# A minibinder against flavin reductase

A tryptophan on a surface helix, flanked by arginines, is the landmark of this site on our target, flavin reductase. The binder is a 65-residue helical miniprotein. All structures and binding effects here are inferred by computation, with none observed in an experiment.

Target sequence: MTVTAAARSQSGPRAGGAGPRARGRDRRALTHLASPVSVLTVSHRGRPHGTTVSTVTAVSREPLLLGACLRAGSSFAELAAAEGRFTVNVLDASQERIARWFADSARPDGDPQFAGLTQGTDPYTGAPLLHGALAHYTCRVFGTPRVGDHDVLLGQVTHTAVHDGDPLLSYAGGLFAGPLRPASAA

Starting binder: MSKNHKNETFEEFSKRLDRLEARALSKGVSEEDINKLFTAAILASDGDEISSDDVFDDYLGPDDD

Predicted starting complex, target first:
Amino acid sequence: MTVTAAARSQSGPRAGGAGPRARGRDRRALTHLASPVSVLTVSHRGRPHGTTVSTVTAVSREPLLLGACLRAGSSFAELAAAEGRFTVNVLDASQERIARWFADSARPDGDPQFAGLTQGTDPYTGAPLLHGALAHYTCRVFGTPRVGDHDVLLGQVTHTAVHDGDPLLSYAGGLFAGPLRPASAA
Amino acid sequence: MSKNHKNETFEEFSKRLDRLEARALSKGVSEEDINKLFTAAILASDGDEISSDDVFDDYLGPDDD
């Protein structure tokens, strides 16, 4: 007799639909998880690579871990695992074109991928360090477990830098930039 | 419909995006929809790669070369 309102609102053991259209609708709904946009960078055997993700999140406080979700078979995940270290470049509100570049399939491999960008080298990872980013996190690869059709790239954070700026955020399928106001200032 | 851009620089890519956006605007697509169109496809890739030309062409239909 103890039935919660949430249990009564369920139509069965699975929420959401079972078919391709319903699954697509459910995946689009997940874009309502507002997320910062980042570029992960790695350099392996002198060959740099970067990729855009919107899935970086804190995972553990001790050890200090973050995670990023990458499609299974991602070149980045393989390179990061082989190198053992990578850099997280948390993008600033001004870096929307950077975000699009590192997601675009036409970008060149290797050094040309970073040509013309304002960058340095993370001394702890050897990876490109994208200047203008809101933050940089230096990571040692902790693991890359396969979960469903994605790999979770786990990184132990060993160094951090935070800079002035505003975040580049994904929300509801769009990118948003600009200063945030405190929720209490309405 | 994908184009061969594999050797383009970041600057050339940025100009190509400017042109794609301008074409969408000329066809009556709002700035809000342009933002969502390119962003959703890119970010749903989860570190995978997409073709910006294919995203635009899927939304508006192929070019009239």

The tryptophan is target W101, and the binder's first helix covers it with F10 and F13, close to target R97, R100 and D104. The second helix lies against target G173 to L175, and the acidic loop that follows reaches target R71, H150 and S105. Each variant is built on and compared with the current lead, the best design so far. Swaps always refer to the binder.

## The acidic loop and its flanking helices

The first variant is S14M+S45D. Binder S14 hydrogen bonds to target R97, while S45, in the loop, only grazes target R71. With both swaps in place, the binder is predicted to outperform the starting design, and it becomes the current lead.

M14 lays its side chain along target R97. D45 pairs backbone to backbone with target R71 and hydrogen bonds to target H150, though binder E21 loses its salt bridge to target R97. Either the new packing or the loop anchor could explain the gain, and this variant cannot separate them.

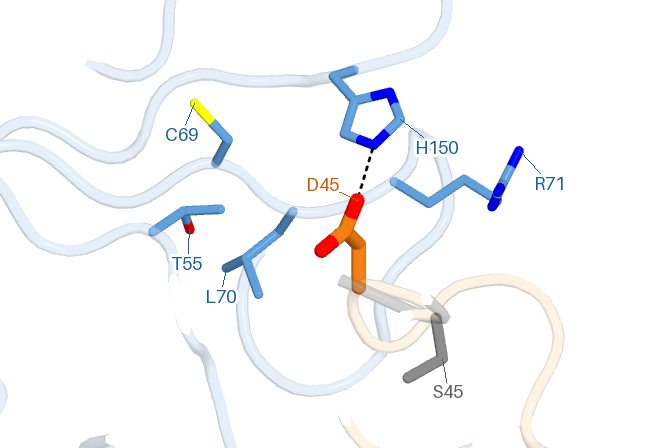
S45D near target R71 and H150, with the old side chain in gray, the new one in orange and target residues in blue. These views use one predicted model apiece and draw its polar contacts as dashes; the text counts only contacts that most of the models share.

In H5L+S52N, the outgoing histidine rests on target A106, and the serine, in the third helix, hydrogen bonds to target D104. The predicted outcome is essentially no change in affinity, so the lead stands. L5 and N52 make the same contacts as their predecessors, which probably accounts for the tie.

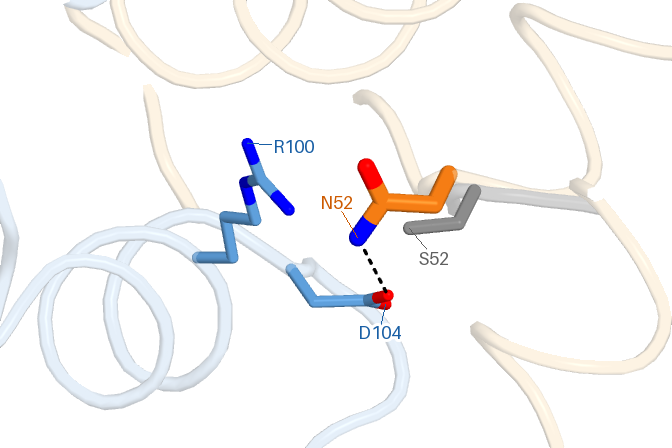
S52N beside target R100 and D104.

E49L replaces a loop glutamate that leans on target S105. The bottom line is that predicted binding is unaffected, and the swap is not kept. L49 lies against target R71 instead. Binder D46 gains a salt bridge to that arginine but loses hydrogen bonds to target T51 and S74, so the changes may cancel.

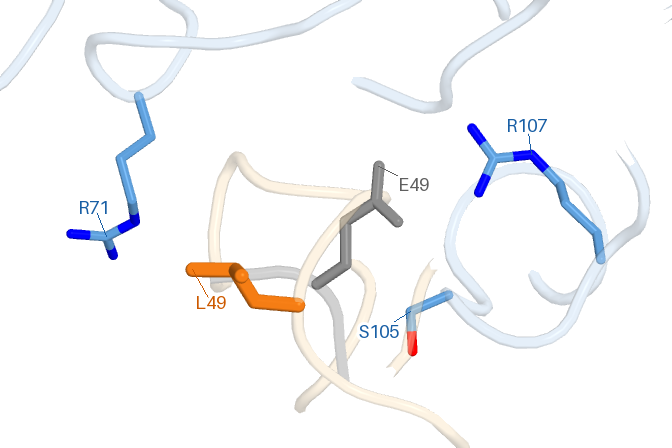
E49L with target R71, S105 and R107.

D45N takes the charge off the aspartate that holds target R71 and H150. For this binder, the swap is predicted to hinder binding, so D45 stays. N45 abandons both partners and hydrogen bonds to target T51 and the backbone of target T52 and F102. Since the side chains are nearly the same size, I infer that the carboxylate is what holds this position beside the arginine and histidine.

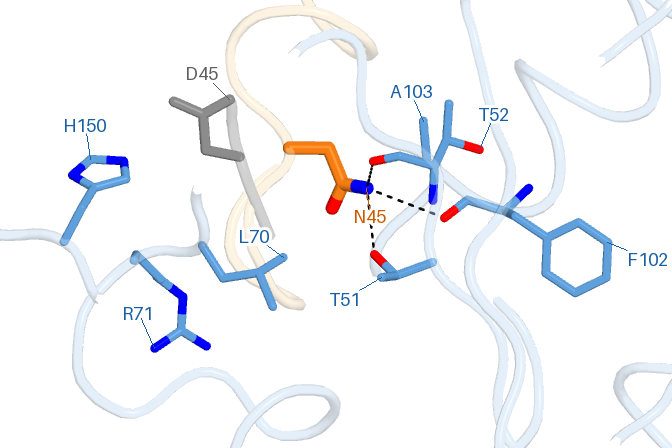
D45N among target T51, T52, R71, F102 and H150.

## The first helix over the tryptophan

F13W enlarges the ring that sits against target R100, W101 and D104. With it in place, the binder is predicted to underperform the current lead, and the swap is dropped. W13 adds contact with target R97 and a hydrogen bond to target D104, but binder R16 loses its salt bridge to that aspartate, and binder H5 and L17 lose contacts too. The bulky indole seems to fit at its neighbors' expense.

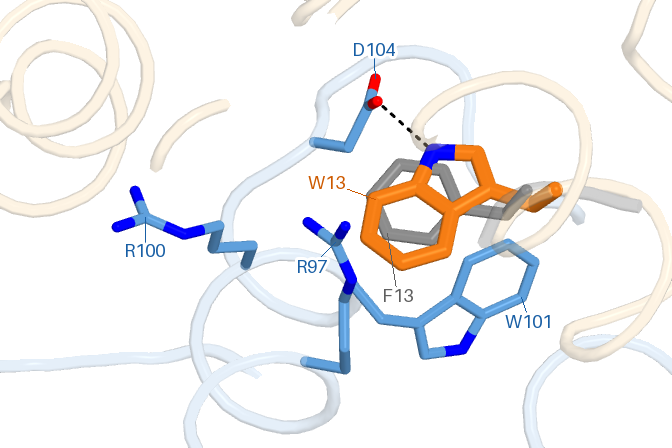
F13W against target R97, R100, W101 and D104.

F13L+D48E shrinks the same phenylalanine and lengthens a loop aspartate that forms a salt bridge with target R71. The predicted outcome is a loss of affinity, and neither swap is kept. L13 still touches target W101 and D104 but no longer R100, while E48 gives up the salt bridge. Either could be responsible.

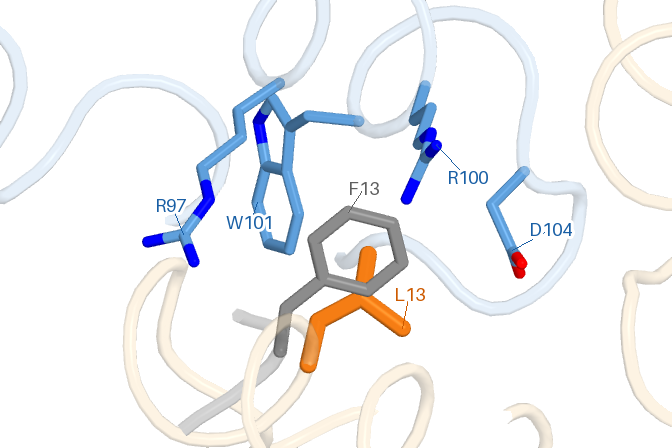
F13L against target R97, R100, W101 and D104.

F13M puts an unbranched chain where the ring meets target R100, W101 and D104. The bottom line is improved predicted binding, and this becomes the current lead.

M13 lets go of target R100, keeps W101 and D104, and extends to target A106 and R107. The binder's loop adjusts too: D46 gains a salt bridge to target R71 and G47 pairs with the backbone of target S105, while D45 loses its backbone pairing with target R71. Methionine's flexibility probably lets it follow a surface that rings and branched chains cannot. Binder R16 loses its salt bridge here as well, so that loss alone is unlikely to explain the tryptophan result.

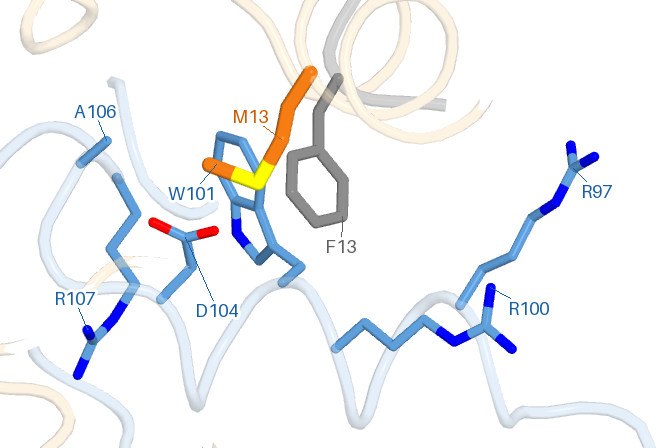
F13M with target W101, D104, A106 and R107.

## The second and third helices

N35D puts a charge on a second-helix residue that hydrogen bonds to the backbone of target L175. The swap is expected to hinder binding, and N35 stays. D35 forms a salt bridge with target R100, but it also comes close to target E96 and loses the backbone bond. Repulsion and the missing amide plausibly cost more than the new ion pair returns.

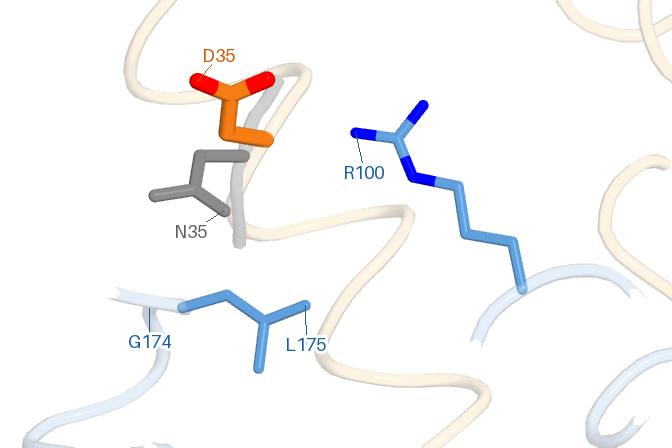
N35D near target R100, G174 and L175.

S52H replaces the serine that hydrogen bonds to target D104. With histidine in place, the binder is predicted to match the current lead, which stands. H52 rests against target R100 and D104 and bonds to the backbone of R100, while binder M13 slips off target A106 and R107. It looks like an even trade.

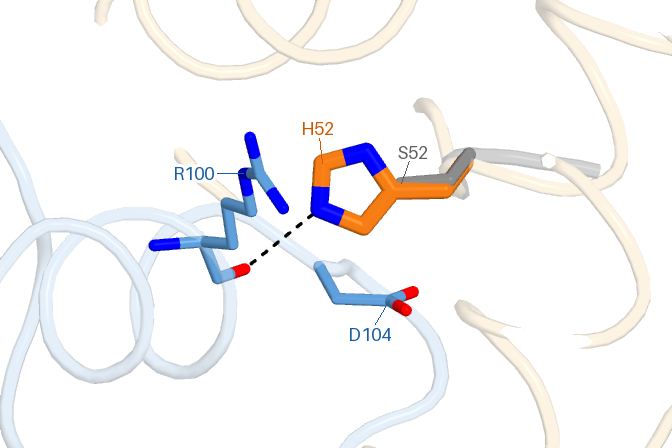
S52H beside target R100 and D104.

A41V enlarges a second-helix alanine that only just reaches target A103. The predicted outcome is a gain of affinity, and V41 joins the current lead. Valine sits firmly against A103, with no other contact changing. Its extra methyl groups most likely fill a small nonpolar gap.

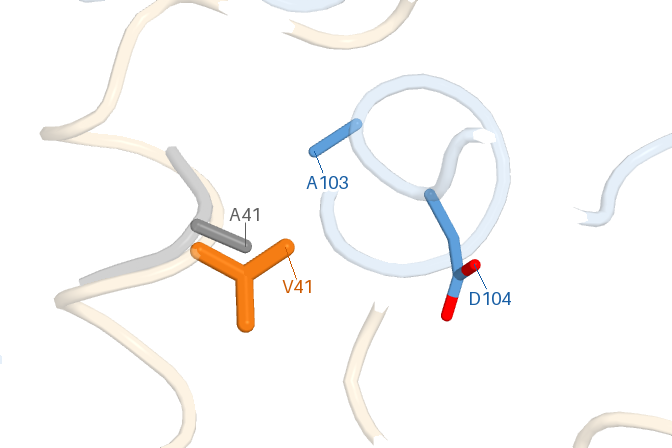
A41V facing target A103 and D104.

## The loop between target H150 and S105

D45M replaces the aspartate that hydrogen bonds to target H150 and, through its own backbone, to target R71. The bottom line is far poorer predicted binding, so D45 stays. M45 nestles against target T55, C69 and H150 but makes neither hydrogen bond, and binder G47 loses its bond to target R107. Together with D45N, this suggests that the spot needs a short, charged acceptor, and that nonpolar contact is a poor substitute.

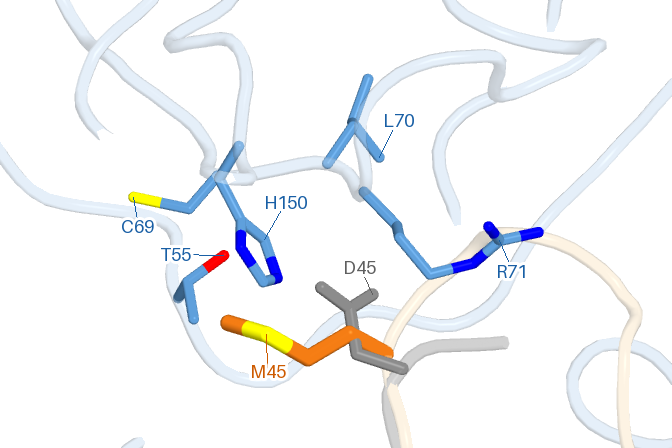
D45M among target T55, C69, R71 and H150.

K36A+I50T trims a lysine lying on target G173 and changes a loop isoleucine whose backbone bonds to target S105. For this binder, the pair is predicted to be binding-neutral, and it is not kept. A36 scarcely reaches G173, while T50 preserves the bonds to S105. Neither original side chain appears to contribute much, and main-chain bonds can survive a change of side chain.

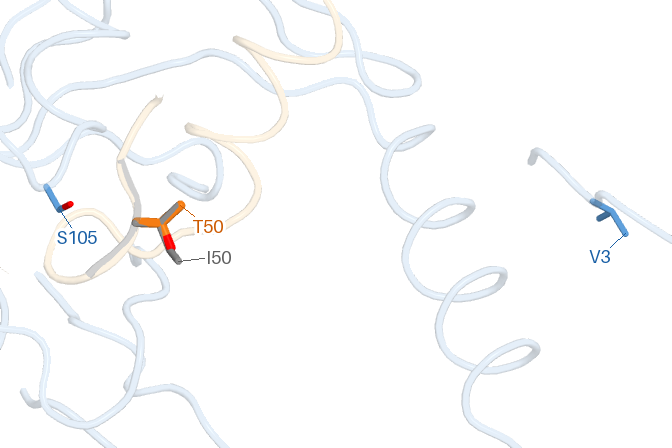
I50T with target V3 and S105.

In E49Y+S51R, the glutamate now only brushes target S105, and the serine bonds to S105 through its backbone. With both swaps in place, the binder is expected to match the current lead, which again stands. Y49 stays as marginal as the glutamate. R51 exchanges the hydrogen bond for contact with target A106, and binder R16 regains its salt bridge to target D104, which may compensate.

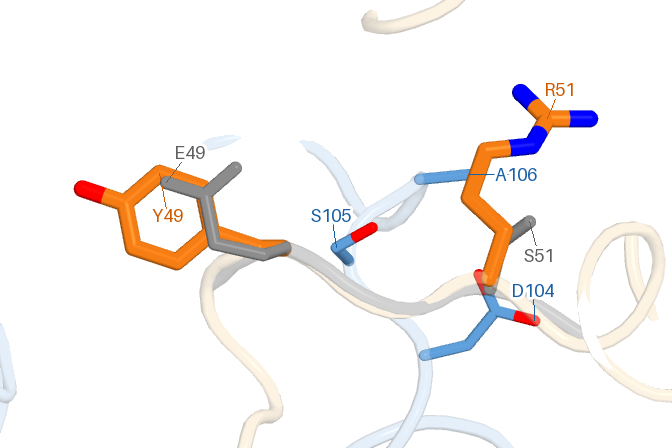
E49Y+S51R near target D104, S105 and A106.

## The tryptophan patch and the rim

M13W puts an indole in place of the methionine that spans target W101, D104, A106 and R107. The predicted outcome is a large loss of affinity, and M13 stays. W13 touches target R100 and W101 and hydrogen bonds to D104, but it gives up A106 and R107. As with F13W, the added hydrogen bond apparently cannot pay for a rigid, oversized ring.

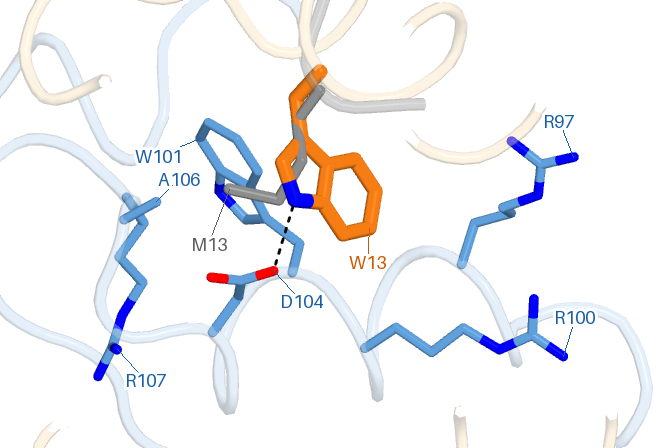
M13W with target R100, W101, D104, A106 and R107.

D58Y changes a third-helix residue that has no lasting contact with the target. The bottom line is that modelled binding is unaffected, and the swap is left behind. The tyrosine finds no stable partner either, as one would expect outside the interface.

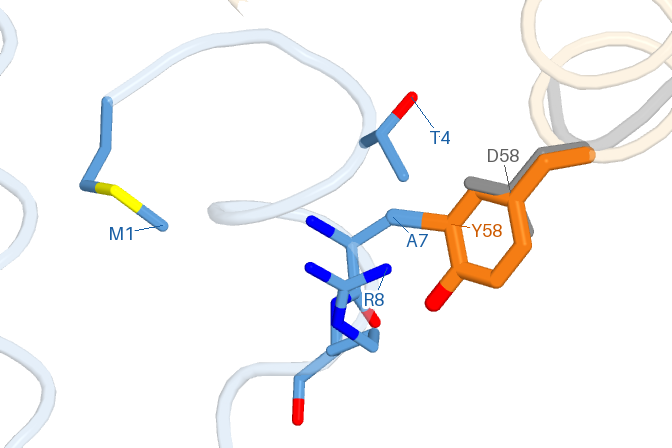
D58Y with target M1, T4, A7 and R8.

K36Y puts a ring where the lysine lies on target G173. The swap is computed to be binding-neutral, so K36 stays. Y36 covers target G174 as well, to no evident benefit. Since alanine is also tolerated, alongside I50T, this side chain seems to matter little.

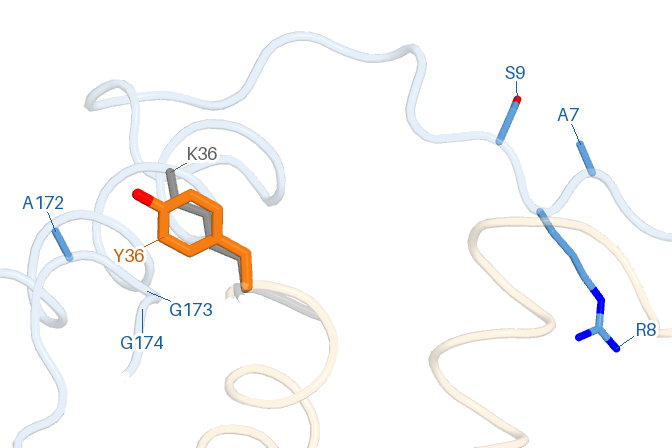
K36Y beside target A172, G173 and G174.

S51N changes the loop serine whose backbone bonds to target S105. With it in place, the binder is predicted to underperform the current lead, and S51 stays. N51 only skims target D104 to A106. Further along the loop some new contacts form, but binder G47 and D48 lose hydrogen bonds to target R107 and S75, respectively. R51 also gives up the S105 bond, without a net penalty in its variant, so the likelier cause is this wider shift with no firm contact left at position 51.

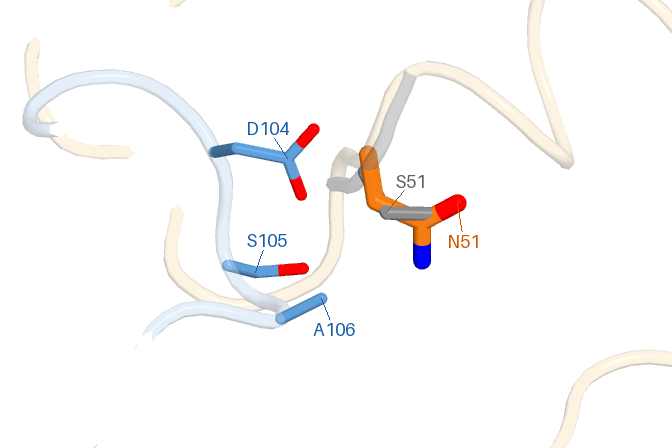
S51N near target D104, S105 and A106.

## The whole interface

The best design overall carries F13M+S14M+A41V+S45D. It is predicted to bind far better than the start, and its interface is modelled with confidence.

Final binder: MSKNHKNETFEEMMKRLDRLEARALSKGVSEEDINKLFTAVILADDGDEISSDDVFDDYLGPDDD

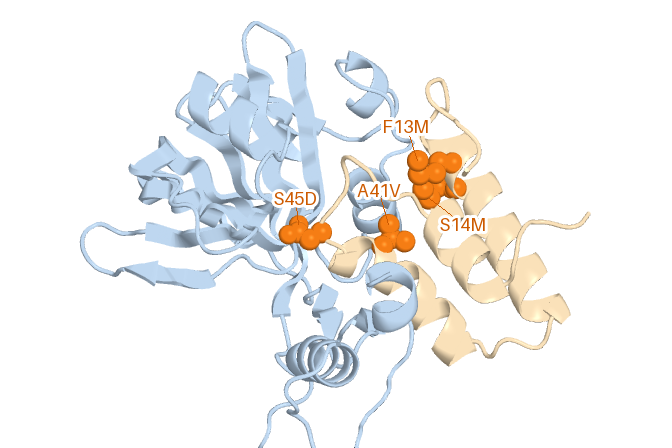
The final complex, with the target in pale blue, the binder in pale orange and the side chains that differ from the start as orange spheres.

The predictions favor a closely fitted nonpolar cover for the target helix around W101. Binder F10 lies over target R97, I98, W101 and L117, a flexible methionine at 13 reaches target A106 and R107, and a valine at 41 meets target A103. Binder M14 joins this cover, though its own share of the gain is untested.

Around that patch, they favor well-placed polar groups: an aspartate at binder position 45 for target H150 and R71, a neutral amide at 35 for the backbone of target L175, and a loop whose backbone at 50 and 51 lies along target S105. Binder positions 5, 36, 49, 50, 52 and 58 tolerate the side chains tried, with no predicted gain. The choices to avoid in the binder are tryptophan at 13, an acid at 35, asparagine at 51, the F13L+D48E pair, and an amide or a greasy chain in place of the carboxylate at 45.